Q: What is the target?

A: Subunit E of an NAD(P)H-dependent oxidoreductase from Bacillota, possibly just one domain of it.

Q: The target sequence is: MKMAKIEQILEKYGSDPAEIQEILLDVQEEEGYLSQDSLRLLSEKLSLPLSKLYHMATFYEALSLKPLGRYQFQVCTGTACHVRGASRVLDELNTELKINPGEVTPDLNFGLKTVNCVGACALGPVVVVEGKYYGNMSALKVKDLLKHYAKLAKAEQKN

The starting minibinder is: SLRRMVARMMKYVLEAGGTKETFPEIRDEIVAILRRELRAQGKSEEEIAQIVHMILIRVQPRQ

Predicted structure:
């Protein structure tokens, strides 16, 4: 099963090691994280050093060697965001999800992470969830945001 | 799509020899590339800022 899915991903990219970034992102989306077994198989199939794959997986914020939540809440932190209440947003997420940054809920539906400010947070506090950008966040809006994703997670499980 | 842009910029960071120390210069290059491409697609400046921000979050060095 896992091998067949990885082979489908490899076929999609012609088993081309130059496409390793796309391949890793697809594998991570399929499995929820980059497992040791998957990285070893990719290393073999693409003739890439396993050390290179581990370096990539530990370097980029986009890649994870640990299980990610289905919906990963990323809170942008920095001096400007802190003044605007990013810590209160983070605290509310911590309280509602009952996890600390870097952790995932036991049902694997939700993860929480802080990310460094990259100099573009004019509309902080910012929370990013699965490619959706939420500016001007507050503790109250966190409750609404979580209701939304709880509904999505429930609907996905029935499908 | 955002995922494809992330992958392209991850490749850019890798080929440029990106590190925590060199990332600020690489980040500025990425911003210029992405803004140029997204403007050519007719995206608004607000949408461009959000897309660039989400890409930078993902391609930055961990911790």
């Amino acid at each position: 099963m896992k091998m067949a899915k990885i082979e489908q991903i490899l076929e999609k990219y012609g088993s081309d090691p130059a496409e390793i970034q796309e391949i890793l992102l697809d594998v991570q989306e399929e499995e929820g994280y980059l497992s040791q077994d998957s990285l070893r198989l990719l290393s073999e199939k693409l003739s890439l050093p396993l050390s290179k794959l581990y370096h990539m997986a530990t370097f980029y914020e986009a890649l994870s060697l640990k299980p990610l939540g289905r919906y990963q809440f990323q809170v942008c932190t920095g001096t400007a965001c802190h003044v605007r209440g990013a810590s209160r947003v983070l605290d509310e997420l911590n309280t509602e999800l009952k996890i600390n940054p870097g952790e995932v809920t036991p049902d694997l539906n939700f993860g929480l992470k802080t990310v460094n400010c990259v100099g573009a947070c004019a509309l902080g506090p910012v929370v990013v969830v699965e490619g959706k950008y939420y500016g001007n966040m507050s503790a109250l809006k966190v409750k609404d945001l979580l209701k939304h994703y709880a509904k999505l997670a429930k609907a996905e499980q029935k499908n | 799509s955002l995922r494809r842009m992330v992958a392209r910029m991850m490749k850019y960071v890798l080929e440029a020899g990106g590190t925590k120390e060199t990332f600020p210069e690489i980040r500025d290059e990425i911003v210029a590339i992405l803004r140029r491409e997204l403007r050519a697609q007719g995206k608004s400046e607000e949408e461009i800022a959000q897309i660039v921000h989400m890409i930078l979050i993902r391609v930055q060095p961990r911790q």

Where does it sit?

A: Its first helix lies by target Gln21 and Glu22, its third helix against Val118 and Tyr133, and its tail along Phe59 to Leu63. All structures and binding effects here are computed, with none measured. Each mutant is compared with the template, the best design so far.

Q: What would you expect the binder swap p.Arg27Glu to do to binding strength?

A: Probably nothing, so the template stays. Either side chain in helix 2 only grazes target Val118, which may explain why reversing the charge matters little.

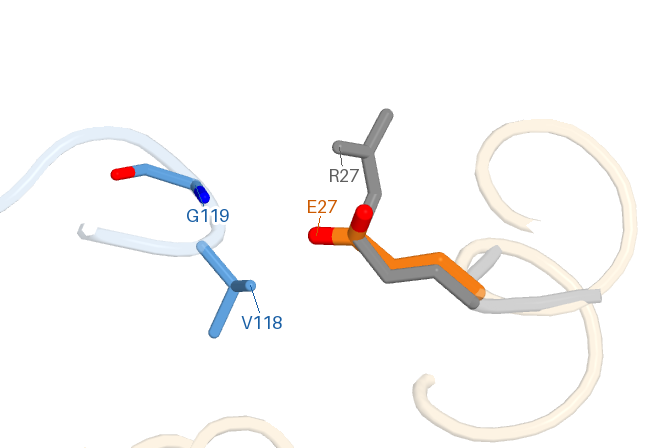
p.Arg27Glu near target Val118 and Gly119, with the old side chain gray, the new one orange and target residues blue. Each close-up shows one of several predicted models, with close polar atoms joined by dashes; the discussion ignores those that don't recur across predictions.

Q: Any binding penalty from p.Lys11Ala, p.Gln50Lys and p.Arg62Tyr together?

A: Yes, a predicted penalty, so they are dropped. Ala11 loosens contact with target Gln21, while Lys50 adds Leu123. In the tail, Tyr62 loses arginine's salt bridge to target Glu61 and its hydrogen bonds to the Tyr60 and Leu63 backbone. That looks costly, but no swap is isolated.

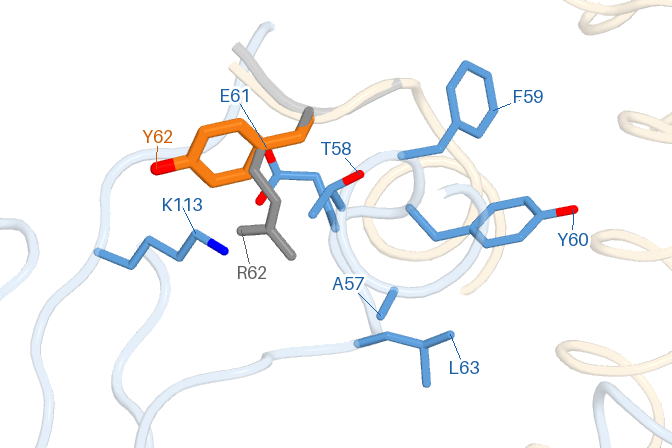
p.Arg62Tyr beside target Tyr60, Glu61 and Leu63.

Q: Your verdict on p.Arg4Leu: tighter, looser or the same?

A: The same, as modelled, and it is not kept. Helix 1 gives up a salt bridge to target Glu22, which leucine merely brushes, so that pairing seems dispensable.

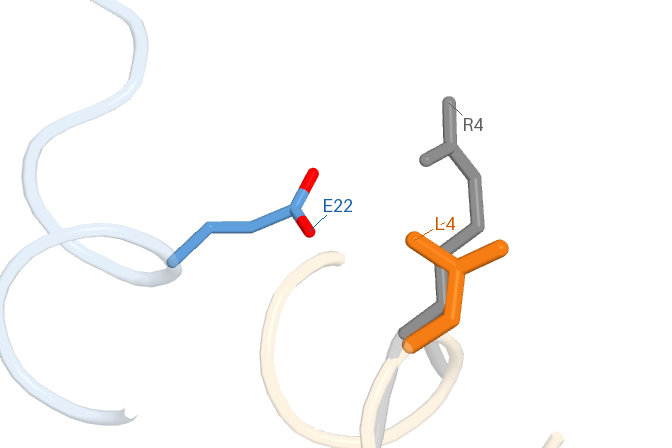
p.Arg4Leu near target Glu22.

Q: Does p.Pro61Asp weaken the interaction?

A: Yes, severely in the prediction, and it is discarded. Pro61 rests against target Phe59, whereas the mutant cannot be placed reliably. Proline probably stiffens the tail and suits the aromatic ring better than a charged group does.

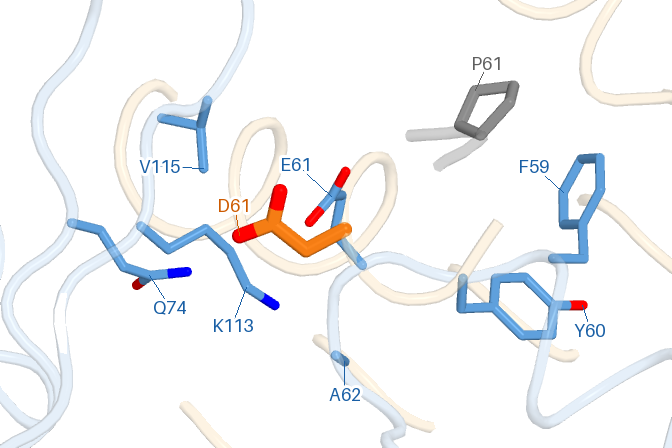
p.Pro61Asp laid onto the template's pose, near target Phe59, Tyr60 and Glu61.

Q: What happens to affinity with p.Ala7Tyr, p.Arg58Phe and p.Pro61Trp?

A: Predicted affinity falls sharply, and the template stands. The original residues touch target Gln21 and Glu22, Ala62, and Phe59, respectively. Large rings might crowd these spots, but with the mutant's position uncertain, none can be singled out.

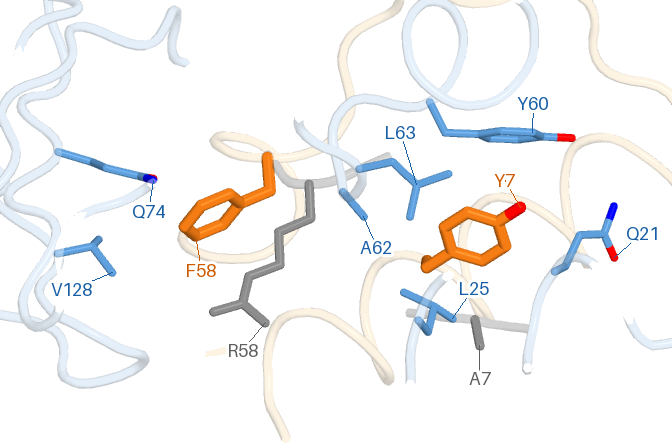
p.Ala7Tyr and p.Arg58Phe near target Gln21, Leu25, Ala62 and Gln74.

Q: What do you expect from p.His53Leu?

A: Probably weaker binding, so histidine stays. From helix 3, His53 nestles against target Ala120, Cys121, Val126 and Tyr133, hydrogen-bonding to the last. Leucine gains Val118 but loses that bond, Cys121 and Val126. The spot appears to prefer a polar ring to a purely greasy side chain.

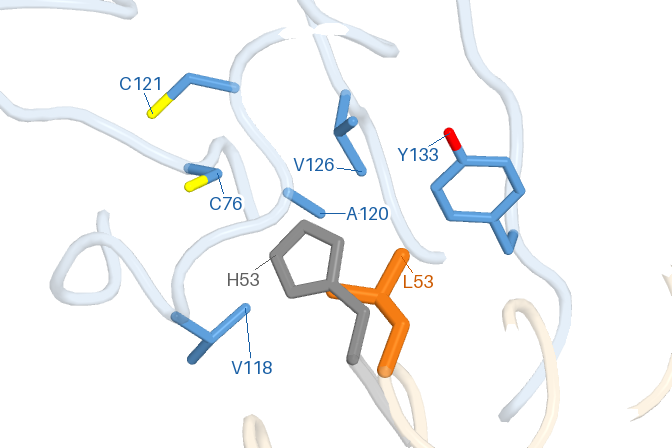
p.His53Leu among target Val118, Ala120, Cys121, Val126 and Tyr133.

Q: Any penalty from p.Met10Asp, p.Gln50Glu and p.Arg62Met?

A: Yes, a large predicted one, and all are dropped. The template's Met10 lies against target Gln21, Tyr60 and Leu63, Gln50 touches Tyr133, and Arg62 bonds to the target backbone. The mutant has no dependable placement. Burying a charge at 10 or losing hydrogen-bond donors at 62 could each hurt.

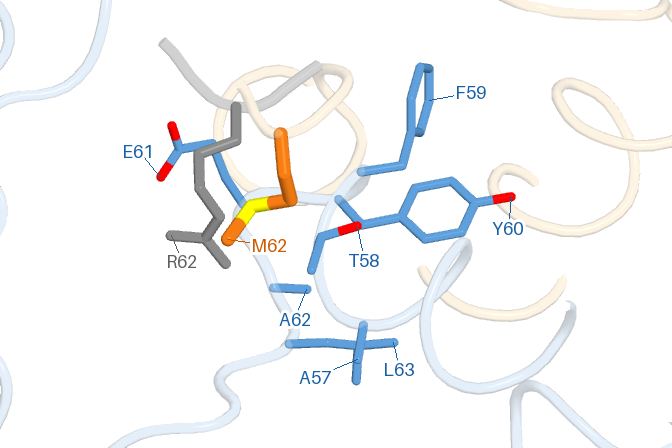
p.Arg62Met laid onto the template's pose, beside target Tyr60, Glu61 and Leu63.

Q: Tighter, looser or the same with p.Val59Glu?

A: Looser, by prediction, so valine remains. In helix 3 it lightly touches target Phe59 and Tyr60. Glutamate hydrogen-bonds to target Gln21, but the binder shifts, and its Arg3 trades salt bridges with Asp26 and Glu29 for one with Glu22. The new contacts apparently fail to repay the displacement.

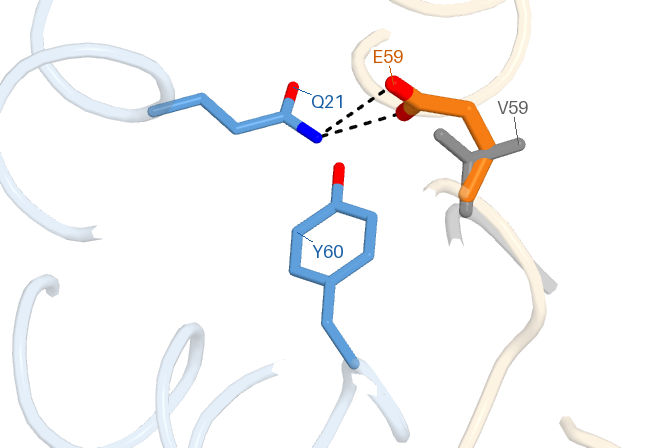
p.Val59Glu near target Gln21 and Tyr60.

Q: Does p.Arg58Gln weaken the interaction?

A: No, the modelled interaction tightens, and this becomes the template. At the end of helix 3, glutamine preserves the backbone hydrogen bonds to target Glu61 and Ala62 and adds a bond to Gln74. The shorter, neutral amide seems better matched to that neighbour.

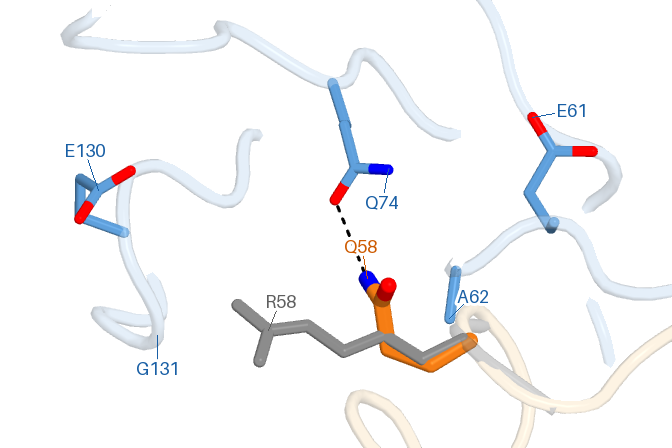
p.Arg58Gln near target Glu61, Ala62 and Gln74.

Q: What happens to affinity with p.Arg62Lys?

A: Predicted affinity rises, and Lys62 joins the template. Lysine keeps the bonds to the backbone of target Phe59, Tyr60 and Leu63, adds Ala57, and settles against Thr58 and Tyr60. Its compact tip may fit these backbone oxygens better, while avoiding arginine's close approach to the positive target Lys113.

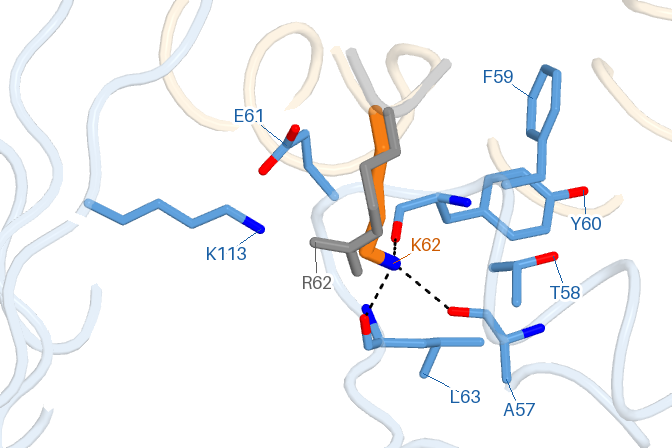
p.Arg62Lys among target Ala57, Tyr60, Leu63 and Lys113.

Q: What should p.Ile55Thr do to binding?

A: Probably nothing, and it is not adopted. This helix 3 position makes no lasting contact with the target as either residue.

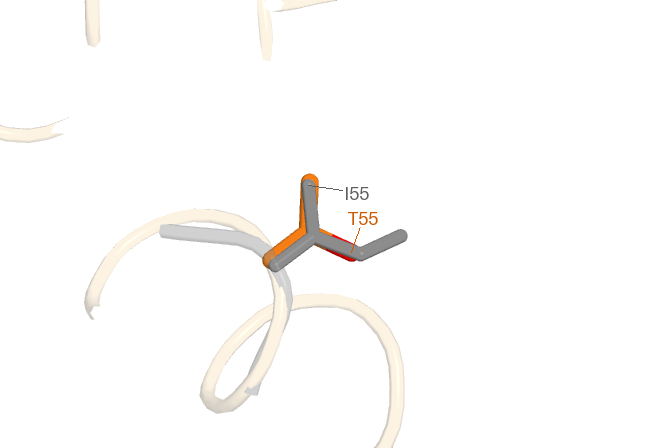
p.Ile55Thr, with no target residue close enough to draw.

Q: Any penalty from p.Val52Thr?

A: None is predicted, and no bonus either, so the template holds. Threonine is about valine's size, and neither steadily engages the target from this part of helix 3.

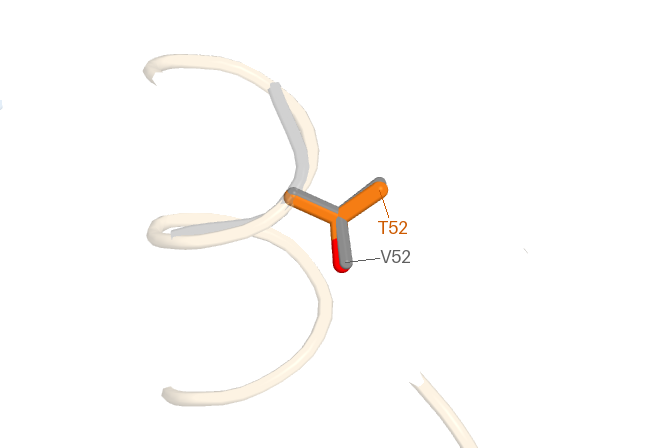
p.Val52Thr, with no target residue near enough to show.

Q: Your verdict on p.Gly18Arg, p.Ala49Ser and p.Lys62Arg together?

A: Much looser in the model, so none is kept. Arg18 loses glycine's faint contact with target Phe59, and position 49 stays off the interface. Arg62 forms a salt bridge with target Glu61 but again approaches Lys113. That reversal may contribute, though the contacts do not explain so large a drop.

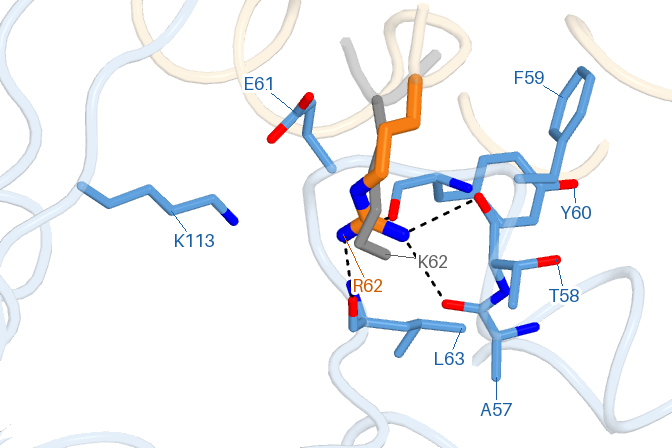
p.Lys62Arg near target Tyr60, Glu61 and Lys113.

Q: Does p.Gln50Val weaken the interaction?

A: No, the predicted interaction is essentially unaffected, and Gln50 stays. Both residues lean on target Tyr133, suggesting the amide is unnecessary, although binder Leu2 and Met54 lose some packing.

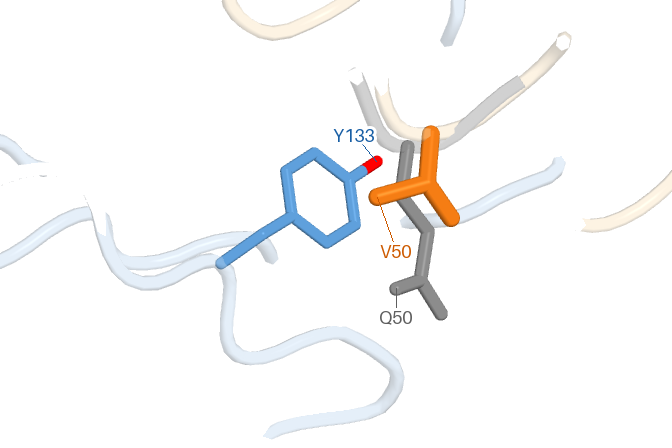
p.Gln50Val against target Tyr133.

Q: What happens to affinity with p.Leu14Asp, p.Lys20Pro and p.Thr22Asn?

A: Computed affinity rises, and all three enter the template. In helix 1, Leu14 only skims the target, whereas Asp14 hydrogen-bonds to Gln21 and Tyr60. In helix 2, Pro20 sits against target Phe59, which lysine hardly reaches, while position 22 stays clear. The new bonds and packing plausibly help, but the credit cannot be divided.

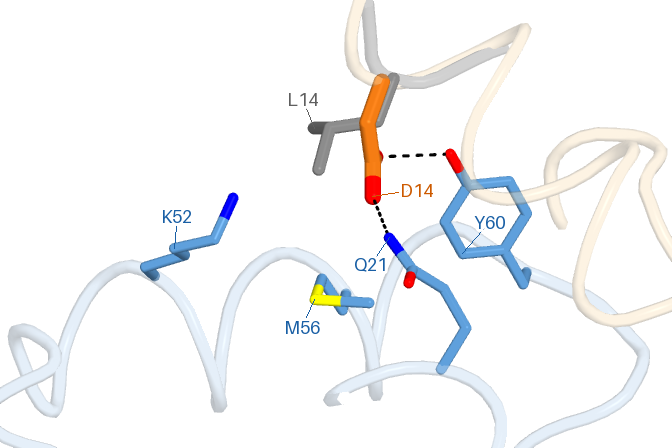
p.Leu14Asp near target Gln21, Lys52, Met56 and Tyr60.

Q: What would you expect of p.Gly18Met?

A: Probably no change in binding, so glycine stays. From this loop, methionine spreads over target His55, Met56, Phe59 and Tyr60, far beyond glycine's reach. However, binder Pro20 loses Phe59, which may offset the gain.

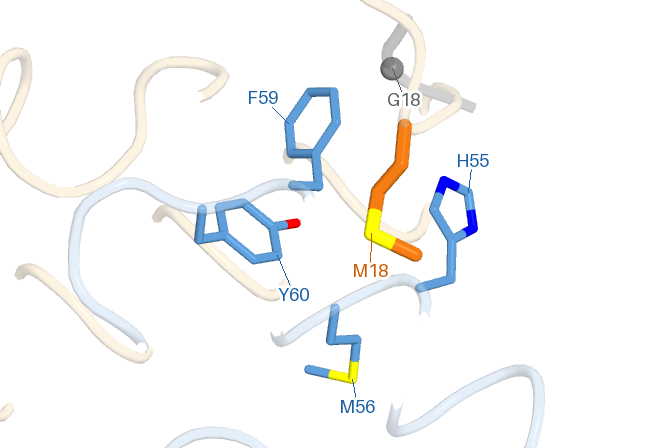
p.Gly18Met against target His55, Met56, Phe59 and Tyr60.

Q: Any penalty from p.Asp14Glu?

A: No predicted penalty or bonus, and Asp14 is retained. The longer glutamate still hydrogen-bonds to target Tyr60 but exchanges the Gln21 bond for a salt bridge with Lys52, apparently an even trade.

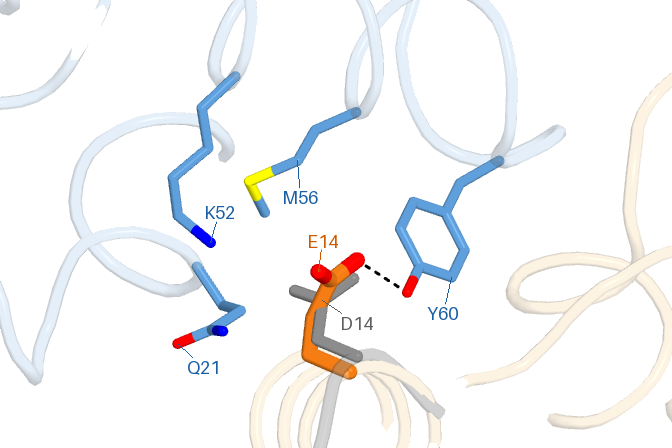
p.Asp14Glu near target Gln21, Lys52, Met56 and Tyr60.

Q: Which design is best overall?

A: The one carrying p.Leu14Asp, p.Lys20Pro, p.Thr22Asn, p.Arg58Gln and p.Arg62Lys. It is predicted to bind far better than the start, with a confidently modelled interface.

Its sequence is: SLRRMVARMMKYVDEAGGTPENFPEIRDEIVAILRRELRAQGKSEEEIAQIVHMILIQVQPKQ

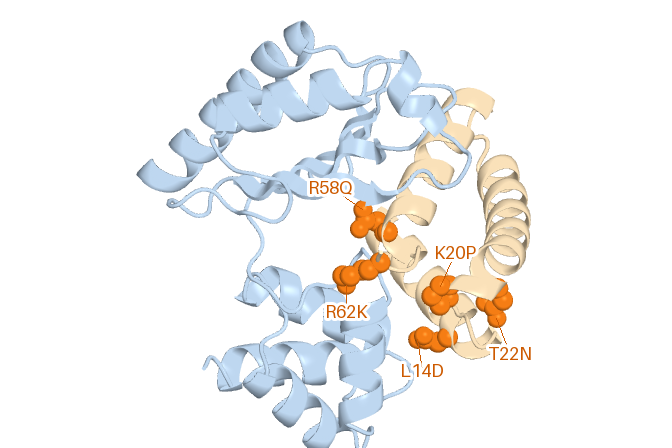
The final complex, with the target pale blue, the binder pale orange and the side chains changed from the start as orange spheres.

Q: What does this target want from a binder?

A: The predictions favor backbone pairing along target Phe59 to Ala62, supported by a neutral amide at binder 58, proline at 61 and lysine at 62. They also favor histidine at 53 against target Tyr133 and a small nonpolar residue at 59. The best design has an acid at 14 bonding to target Tyr60, with Met10, Pro20, Met54, Leu56 and Ile57 supplying nonpolar packing and Arg3 pairing with target Asp26 and Glu29, though their separate contributions are unknown.

Binder positions 4, 27, 50, 52 and 55 tolerate the single swaps tried. The predictions argue against acids at 59 or 61, leucine at 53, and arginine at 58 or 62. Evidence against bulky rings at 7, 58, 61 or 62, or an acid at 10, comes only from combined swaps.